Replacements in a nanobody against a DUF1636 domain-containing protein

The target was a DUF1636 domain-containing protein from Alphaproteobacteria: MSESCRPRLIICTTCRAGHALEEGAATPGARLHAALERVIEDAGAPVELQATACLANCDRGCSGAIAMRGKWTYLLGLLSPEHAADLLAYSAAYAASASGTVLPSRRPASLQRMVMGRVPPLEPAR

The starting nanobody, numbered sequentially along its chain, was: QVQLVESGGGSVQAGGSLRLSCAASGTTLRAYAIGWFRQAPGKEREGVAALAPAFGNTYYADSVKGRFTVSLDNAKNTVYLQMNSLKPEDTALYYCAAKLASFEADLLEEKYDYWGQGTQVTVSA

Co-folded model of the target and the binder:
């Protein structure tokens, strides 16, 4: 699976980040997803972007996750649409890390507090 | 497509200063590592300085440490190279280059994907 060498950046598009929205307005999560689509396309970046429903972290939103085969998966919060370029940069650092770990001091400054949790890589079923 | 345009080159006497600019279109430079390279007549191109703005780290070649400073203006989508205490050996064609950001901003030119056409810097003795 040649595409498995790409990090997958998952963004909750239903996340309101604790805000009431005017009728018809895009959620903060949907706005973040759209901003990421733009910067990924402009850069030709090797990142898969995925929209998802609620990640059970709306009070600390916007929420997302980053995963890649063989690496730890990180649950992300405290995100906003203005983080799109920094999230793309973070995704590259994640991909270059063997375990997917990017220490707080090595993250973009705007994203140092975004990690809400992590899970280990799944082992093959047996 | 990413396009990079350098400017700010010129002639200056030794001990003087210049500030080079690298303006980008087609992308947001904050998502990149940006490097400055230079090529003197008859020599190979060499790395001078690099910046990974999202991560806040920089690298400098030993020959320019303490004299050159690289920075990004996000609003103008422009990287600057401030060159102070210039020496005749700094005379070269200066290039701006970019690659998708990683924590390690480095001076390995083969890793850079996008290149400007260069701006000439001439330092008189």
């Amino acid at each position: 699976m040649s595409e498995s060498c790409r990090p997958r950046l998952i963004i909750c598009t239903t996340c309101r980040a604790g805000h009431a929205l005017e009728e018809g307005a895009a959620t903060p999560g949907a706005r973040l997803h759209a901003a990421l689509e733009r910067v990924i396309e402009d850069a030709g970046a090797p990142v898969e972007l995925q929209a998802t429903a609620c990640l059970a972290n709306c009070d600390r939103g916007c929420s997302g996750a980053i995963a890649m085969r063989g690496k730890w998966t990180y649950l992300l919060g405290l995100l906003s649409p203005e983080h799109a370029a920094d999230l793309l940069a973070y995704s590259a650092a994640y991909a270059a890390s063997a375990s997917g770990t990017v220490l707080p001091s090595r993250r973009p400054a705007s994203l140092q507090r975004m990690v809400m949790g992590r899970v280990p890589p799944l082992e093959p079923a047996r | 497509q990413v396009q990079l345009v350098e400017s700010g080159g010129g002639s200056v006497q030794a001990g003087g200063s210049l500030r080079l600019s690298c303006a980008a279109s087609g992308t947001t430079l904050r998502a990149y590592a940006i490097g400055w390279f230079r090529q003197a007549p008859g020599k190979e191109r060499e790395g001078v300085a690099a910046l990974a703005p999202a991560f806040g780290n920089t690298y400098y070649a030993d020959s320019v440490k303490g004299r050159f400073t690289v920075s990004l203006d996000n609003a103008k989508n422009t990287v600057y190279l401030q060159m102070n205490s210039l020496k005749p050996e700094d005379t070269a064609l200066y290039y701006c280059a970019a690659k998708l950001a990683s924590f390690e901003a480095d001076l390995l030119e083969e890793k850079y994907d996008y290149w400007g056409q260069g701006t000439q810097v001439t330092v008189s003795a």

All structures and binding effects described here were computed, and none was measured.

Trial 1 made A101P+S102A in the binder's CDR3. The starting design could not be placed reliably on the target, so neither old residue had assignable contacts. Predicted affinity increased greatly, and the variant became the current lead. It settled into a defined pose, with P101 brushing target A92 and A102 brushing target A89. Proline restricts the backbone and alanine lacks serine's polar hydroxyl, so the pair may have steadied the loop against this alanine-rich helix.

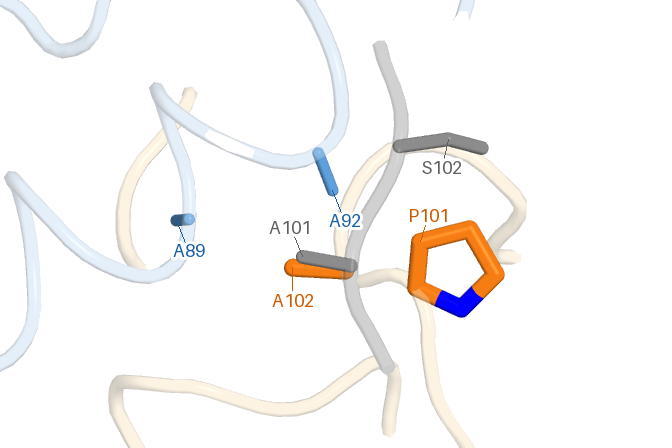
A101P+S102A near target A89 and A92, with old side chains gray, new ones orange and target residues blue. Here and below, any dashes link polar atoms that lie close in one sampled model; a bond that most other predictions lack is treated as absent in the text.

Trial 2 made T27K+Y114S. T27 in CDR1 had lightly touched target D42 and A43, and Y114 in CDR3 had grazed target A43. The pair scored far below the current lead and was dropped. K27 lay against target D42 and hydrogen-bonded to its backbone, while S114 had no lasting contact. Losing the tyrosine ring may have cost more in loop support than the new bond supplied.

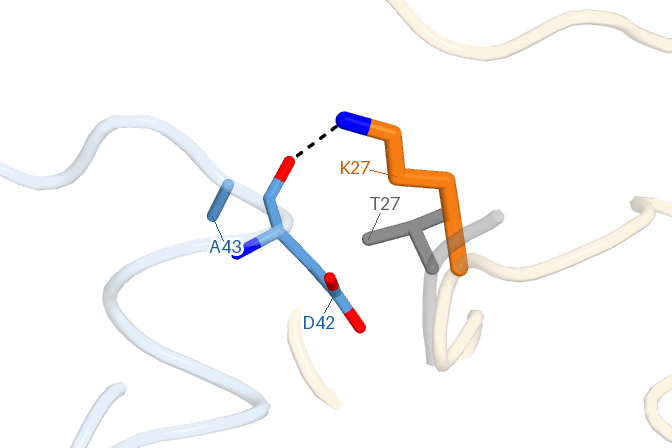
T27K beside target D42 and A43.

Trial 3 made R30M+A31W in CDR1. R30 had rested against target A85 and D86, forming a salt bridge with D86, and A31 had just reached target A85 and L88. The predicted effect was strongly negative, and the model no longer found a dependable placement. Methionine cannot pair with a carboxylate, and tryptophan may have been too bulky so near the helix; either could have been responsible.

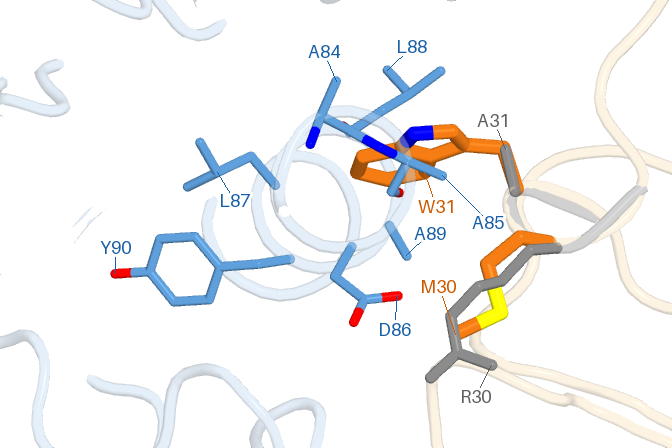
R30M+A31W, overlaid on the earlier pose, near target A85, D86 and L88.

Trial 4 made T27I+T28K in CDR1. The threonines had made only light contact, T27 with target D42 and A43, and T28 with target V39 and A85. The replacements were expected to hurt considerably, and the pose became uncertain. Lysine may have been a poor match for the nonpolar surface near position 28, though such faint contacts did not account for so large a loss.

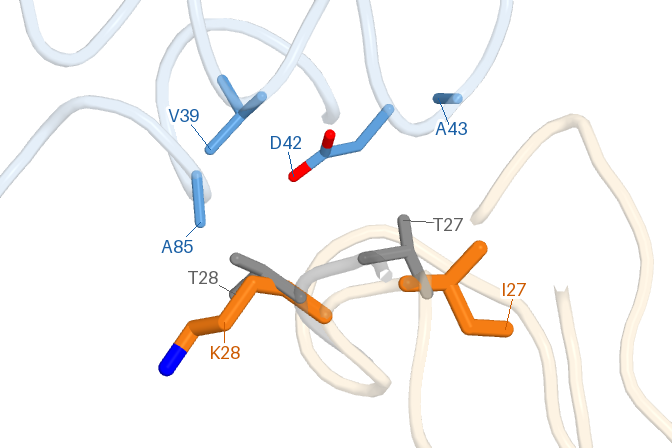
T27I+T28K with target V39, D42, A43 and A85.

Trial 5 made A54I+F55I in CDR2. A54 had sat against target D86 and P108, and F55 against target A89, R106, R107 and P108. The pair was predicted to be highly deleterious, with no well-defined binding mode. A flat aromatic ring suits proline and the long arms of arginines, and branched isoleucine probably could not reproduce that fit. The extra bulk at 54 may also have crowded the target.

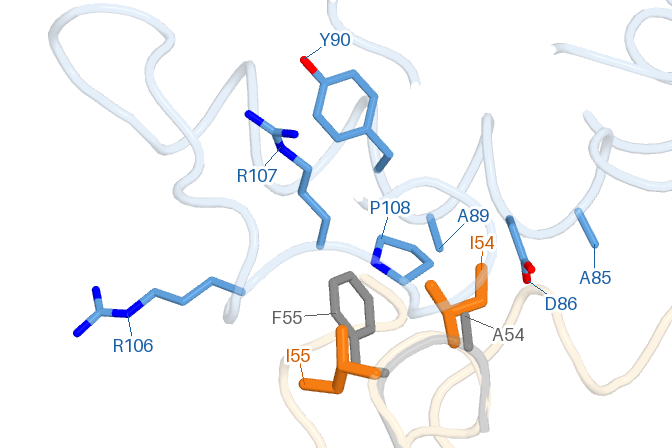
A54I+F55I, superimposed on the earlier pose, near target D86, A89, R106, R107 and P108.

Trial 6 made R30F+N57S. R30 had supplied the salt bridge to target D86 and leaned on target A85, whereas N57 in CDR2 had made no persistent contact. Predicted affinity decreased sharply, and the binder's position was unresolved. An uncharged ring in place of the aspartate's partner was the likelier cause, although N57 might have helped shape its loop.

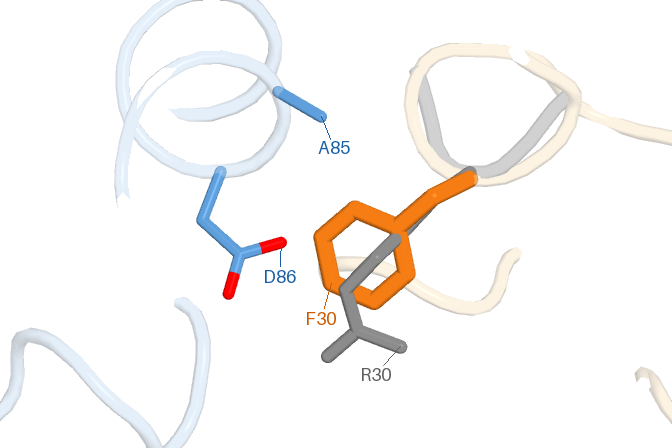
R30F, mapped onto the earlier pose, beside target A85 and D86.

Trial 7 made R30F+A52G, pairing the same replacement of the salt-bridging arginine with one at a CDR2 alanine that had stayed off the target. The variant scored far below the current lead and could not be positioned with confidence. Glycine may have loosened CDR2, but a similar result with two different partners pointed toward R30F.

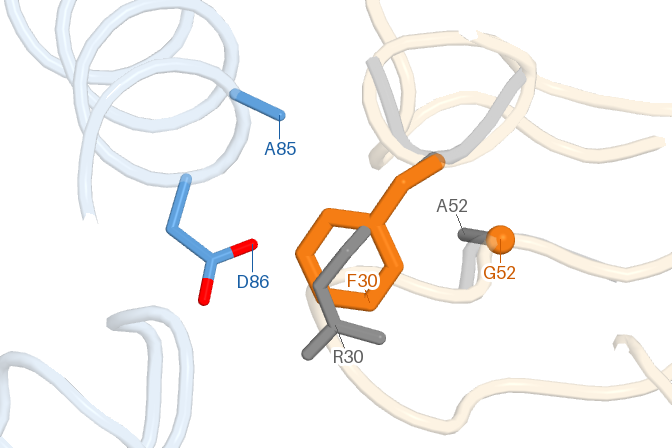
R30F+A52G, laid over the earlier pose, with target A85 and D86.

Trial 8 made T28F+A102L. T28 in CDR1 had skimmed target V39 and A85, and A102 in CDR3 had skimmed target A89. The predicted effect was large and negative, and no reliable pose emerged. Both new side chains were hydrophobic, like their target neighbors, but also larger than the old ones, so lack of room was a plausible reason.

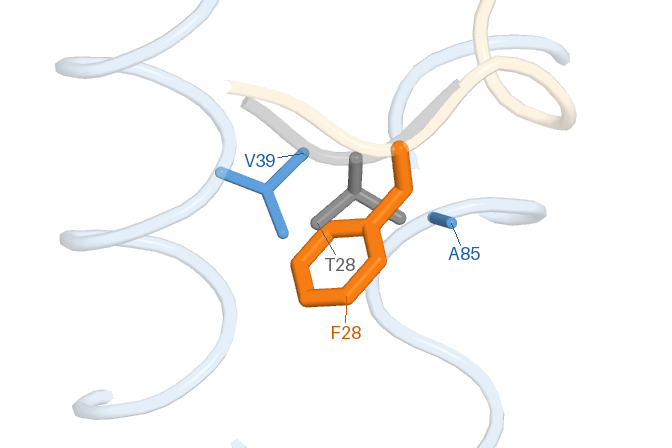
T28F near target V39 and A85.

Trial 9 made F103H+A105L in CDR3. F103 had lain across target A92, A93 and A96, while A105 had no sustained contact. The pair was predicted to be beneficial, and the variant was carried forward as the current lead. H103 stayed against target A92 and A93 but lost A96, and L105 remained off the target. Elsewhere, binder A31 now pressed more firmly on target A85. The smaller ring may have let the binder seat differently, or leucine may have supported CDR3, but the two contributions could not be separated.

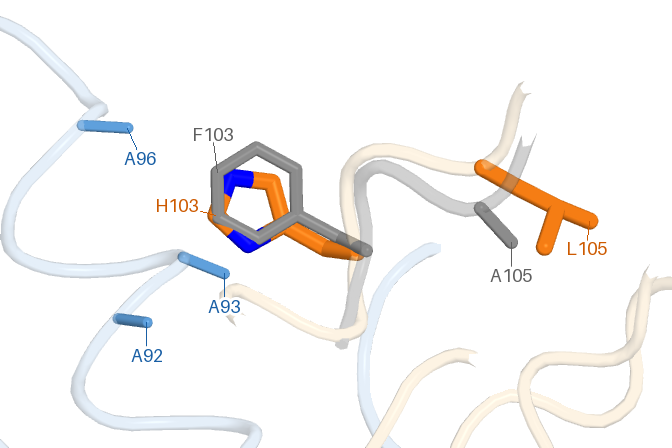
F103H+A105L with target A92, A93 and A96.

Trial 10 made A52S+H103F. A52 in CDR2 had been clear of the target, and H103 had rested on target A92 and A93. These replacements were expected to hurt a great deal. F103 regained target A96, and S52 made no regular contact, so the contacts did not explain the loss. The result was consistent with a preference for histidine at 103, but the added hydroxyl at 52 could also have disturbed CDR2.

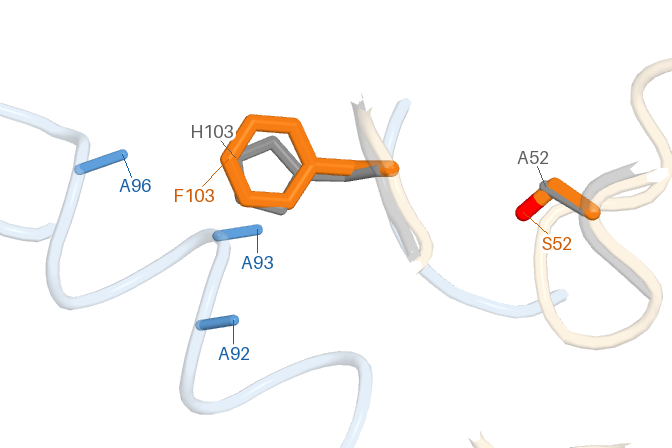
A52S+H103F with target A92, A93 and A96.

Trial 11 made R30L+L100F. R30 had paired with target D86 and touched target A85, and L100 in CDR3 had grazed target A43. Predicted affinity decreased steeply, and the binding mode was no longer clear. Leucine could not form the salt bridge, which may have been reason enough, so the trial said little about phenylalanine at 100.

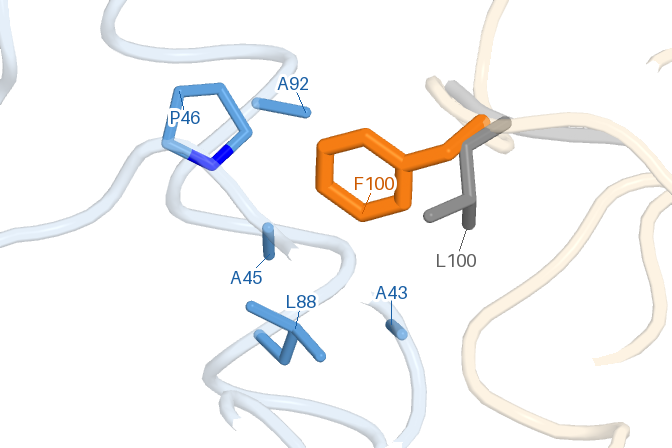
L100F near target A43, L88 and A92.

Trial 12 made A31V+L100G. A31 in CDR1 had sat snugly on target A85, and L100 in CDR3 had made slight contact with target A43. The variant scored well below the current lead, by a wide margin. V31 still met target A85, while G100 lost touch with the target. Glycine may have left a gap and made CDR3 more flexible, or valine's branch may have strained the fit against the helix.

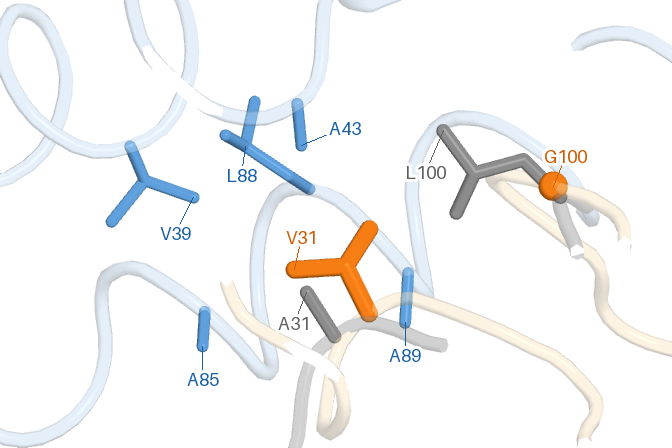
A31V+L100G with target A43, A85 and L88.

Trial 13 made G26M+H103E. G26 in CDR1 had brushed target D42, and H103 in CDR3 had covered target A92 and A93. The pair was predicted to be strongly deleterious, and the placement became unreliable. Glutamate put a charge where a ring had met methyl groups, probably a poor exchange. Methionine might also have disfavored a backbone turn that glycine allowed.

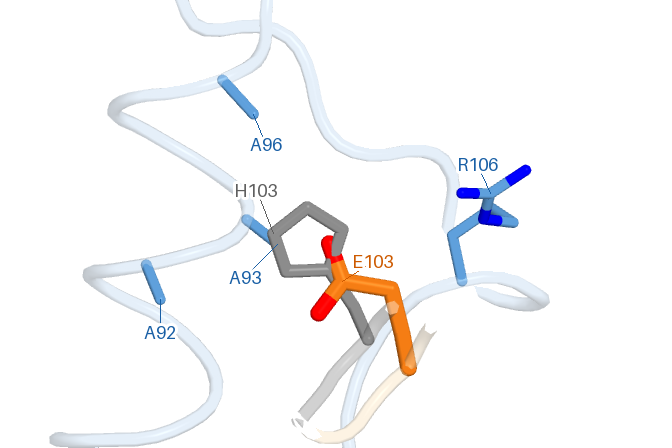
H103E near target A92, A93, A96 and R106.

Trial 14 made R30I+Y32N in CDR1. R30 had contacted target A85 and formed the salt bridge with target D86, and Y32 had leaned against target A43. The predicted effect was markedly negative, and the model could not settle on a pose. Removing both the charge pair and an aromatic contact probably left CDR1 with little hold on either helix.

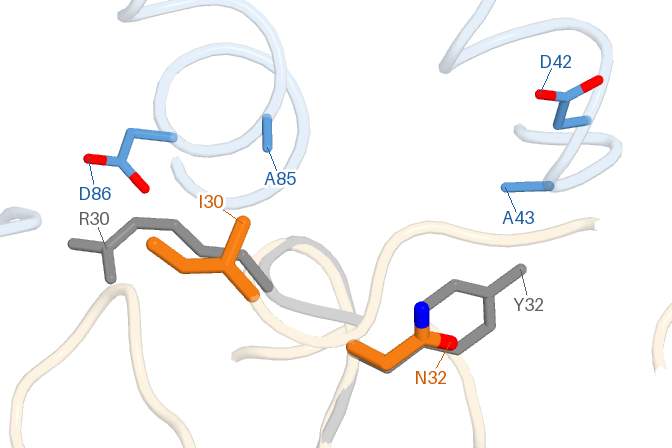
R30I+Y32N, overlaid on the earlier pose, near target D42, A43, A85 and D86.

Trial 15 made A102G+E109K in CDR3. A102 had lightly touched target A89, and E109 had no stable contact with the target. The replacements were expected to hurt severely, and the complex lost its defined arrangement. Glycine removed a methyl group and freed the backbone, while the charge reversal at 109 may have upset interactions within the binder. Neither explanation was tested alone.

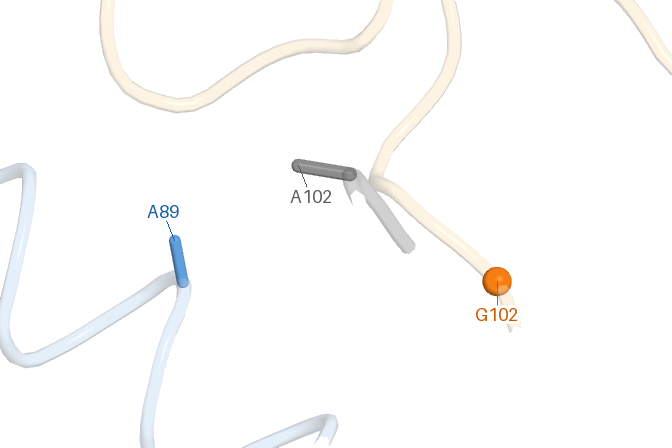
A102G, superimposed on the earlier pose, beside target A89.

The best design overall came from trial 9 and carried A101P+S102A+F103H+A105L. Its predicted affinity was far above that of the start, and its interface was modelled with moderate confidence.

Its sequence was: QVQLVESGGGSVQAGGSLRLSCAASGTTLRAYAIGWFRQAPGKEREGVAALAPAFGNTYYADSVKGRFTVSLDNAKNTVYLQMNSLKPEDTALYYCAAKLPAHELDLLEEKYDYWGQGTQVTVSA

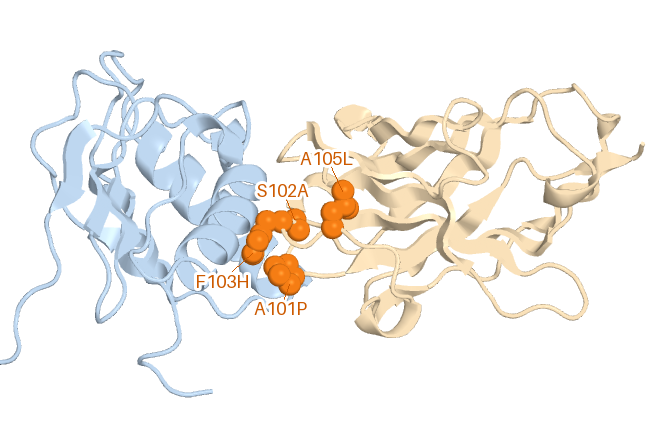
The whole final complex, with the target pale blue, the binder pale orange and side chains that differ from the start shown as orange spheres.

The predictions favored a binder that fitted closely against the target's alanine-rich helices and supplied a positive partner for target D86. Binder R30 filled that role, and every variant with a hydrophobic residue there fared much worse. Beside it, the favored design had a small A31 on target A85 and an aromatic Y32 on target A43. In CDR2, it had a small A54 against target D86 and P108, and the F55 ring against target A89 and R106 to P108. In CDR3, the predictions favored P101 with A102, and H103 on target A92 and A93 together with L105, which stayed off the target.

The changes to avoid, according to the predictions, included removing the charge at binder position 30, giving up the rings at 32 or 55, adding bulk at 28, 31, 54 or 102, placing an acid at 103, and introducing glycine at 52, 100 or 102. Because every trial changed two residues, these preferences were inferences from pairs, with the most consistent support for keeping arginine opposite target D86.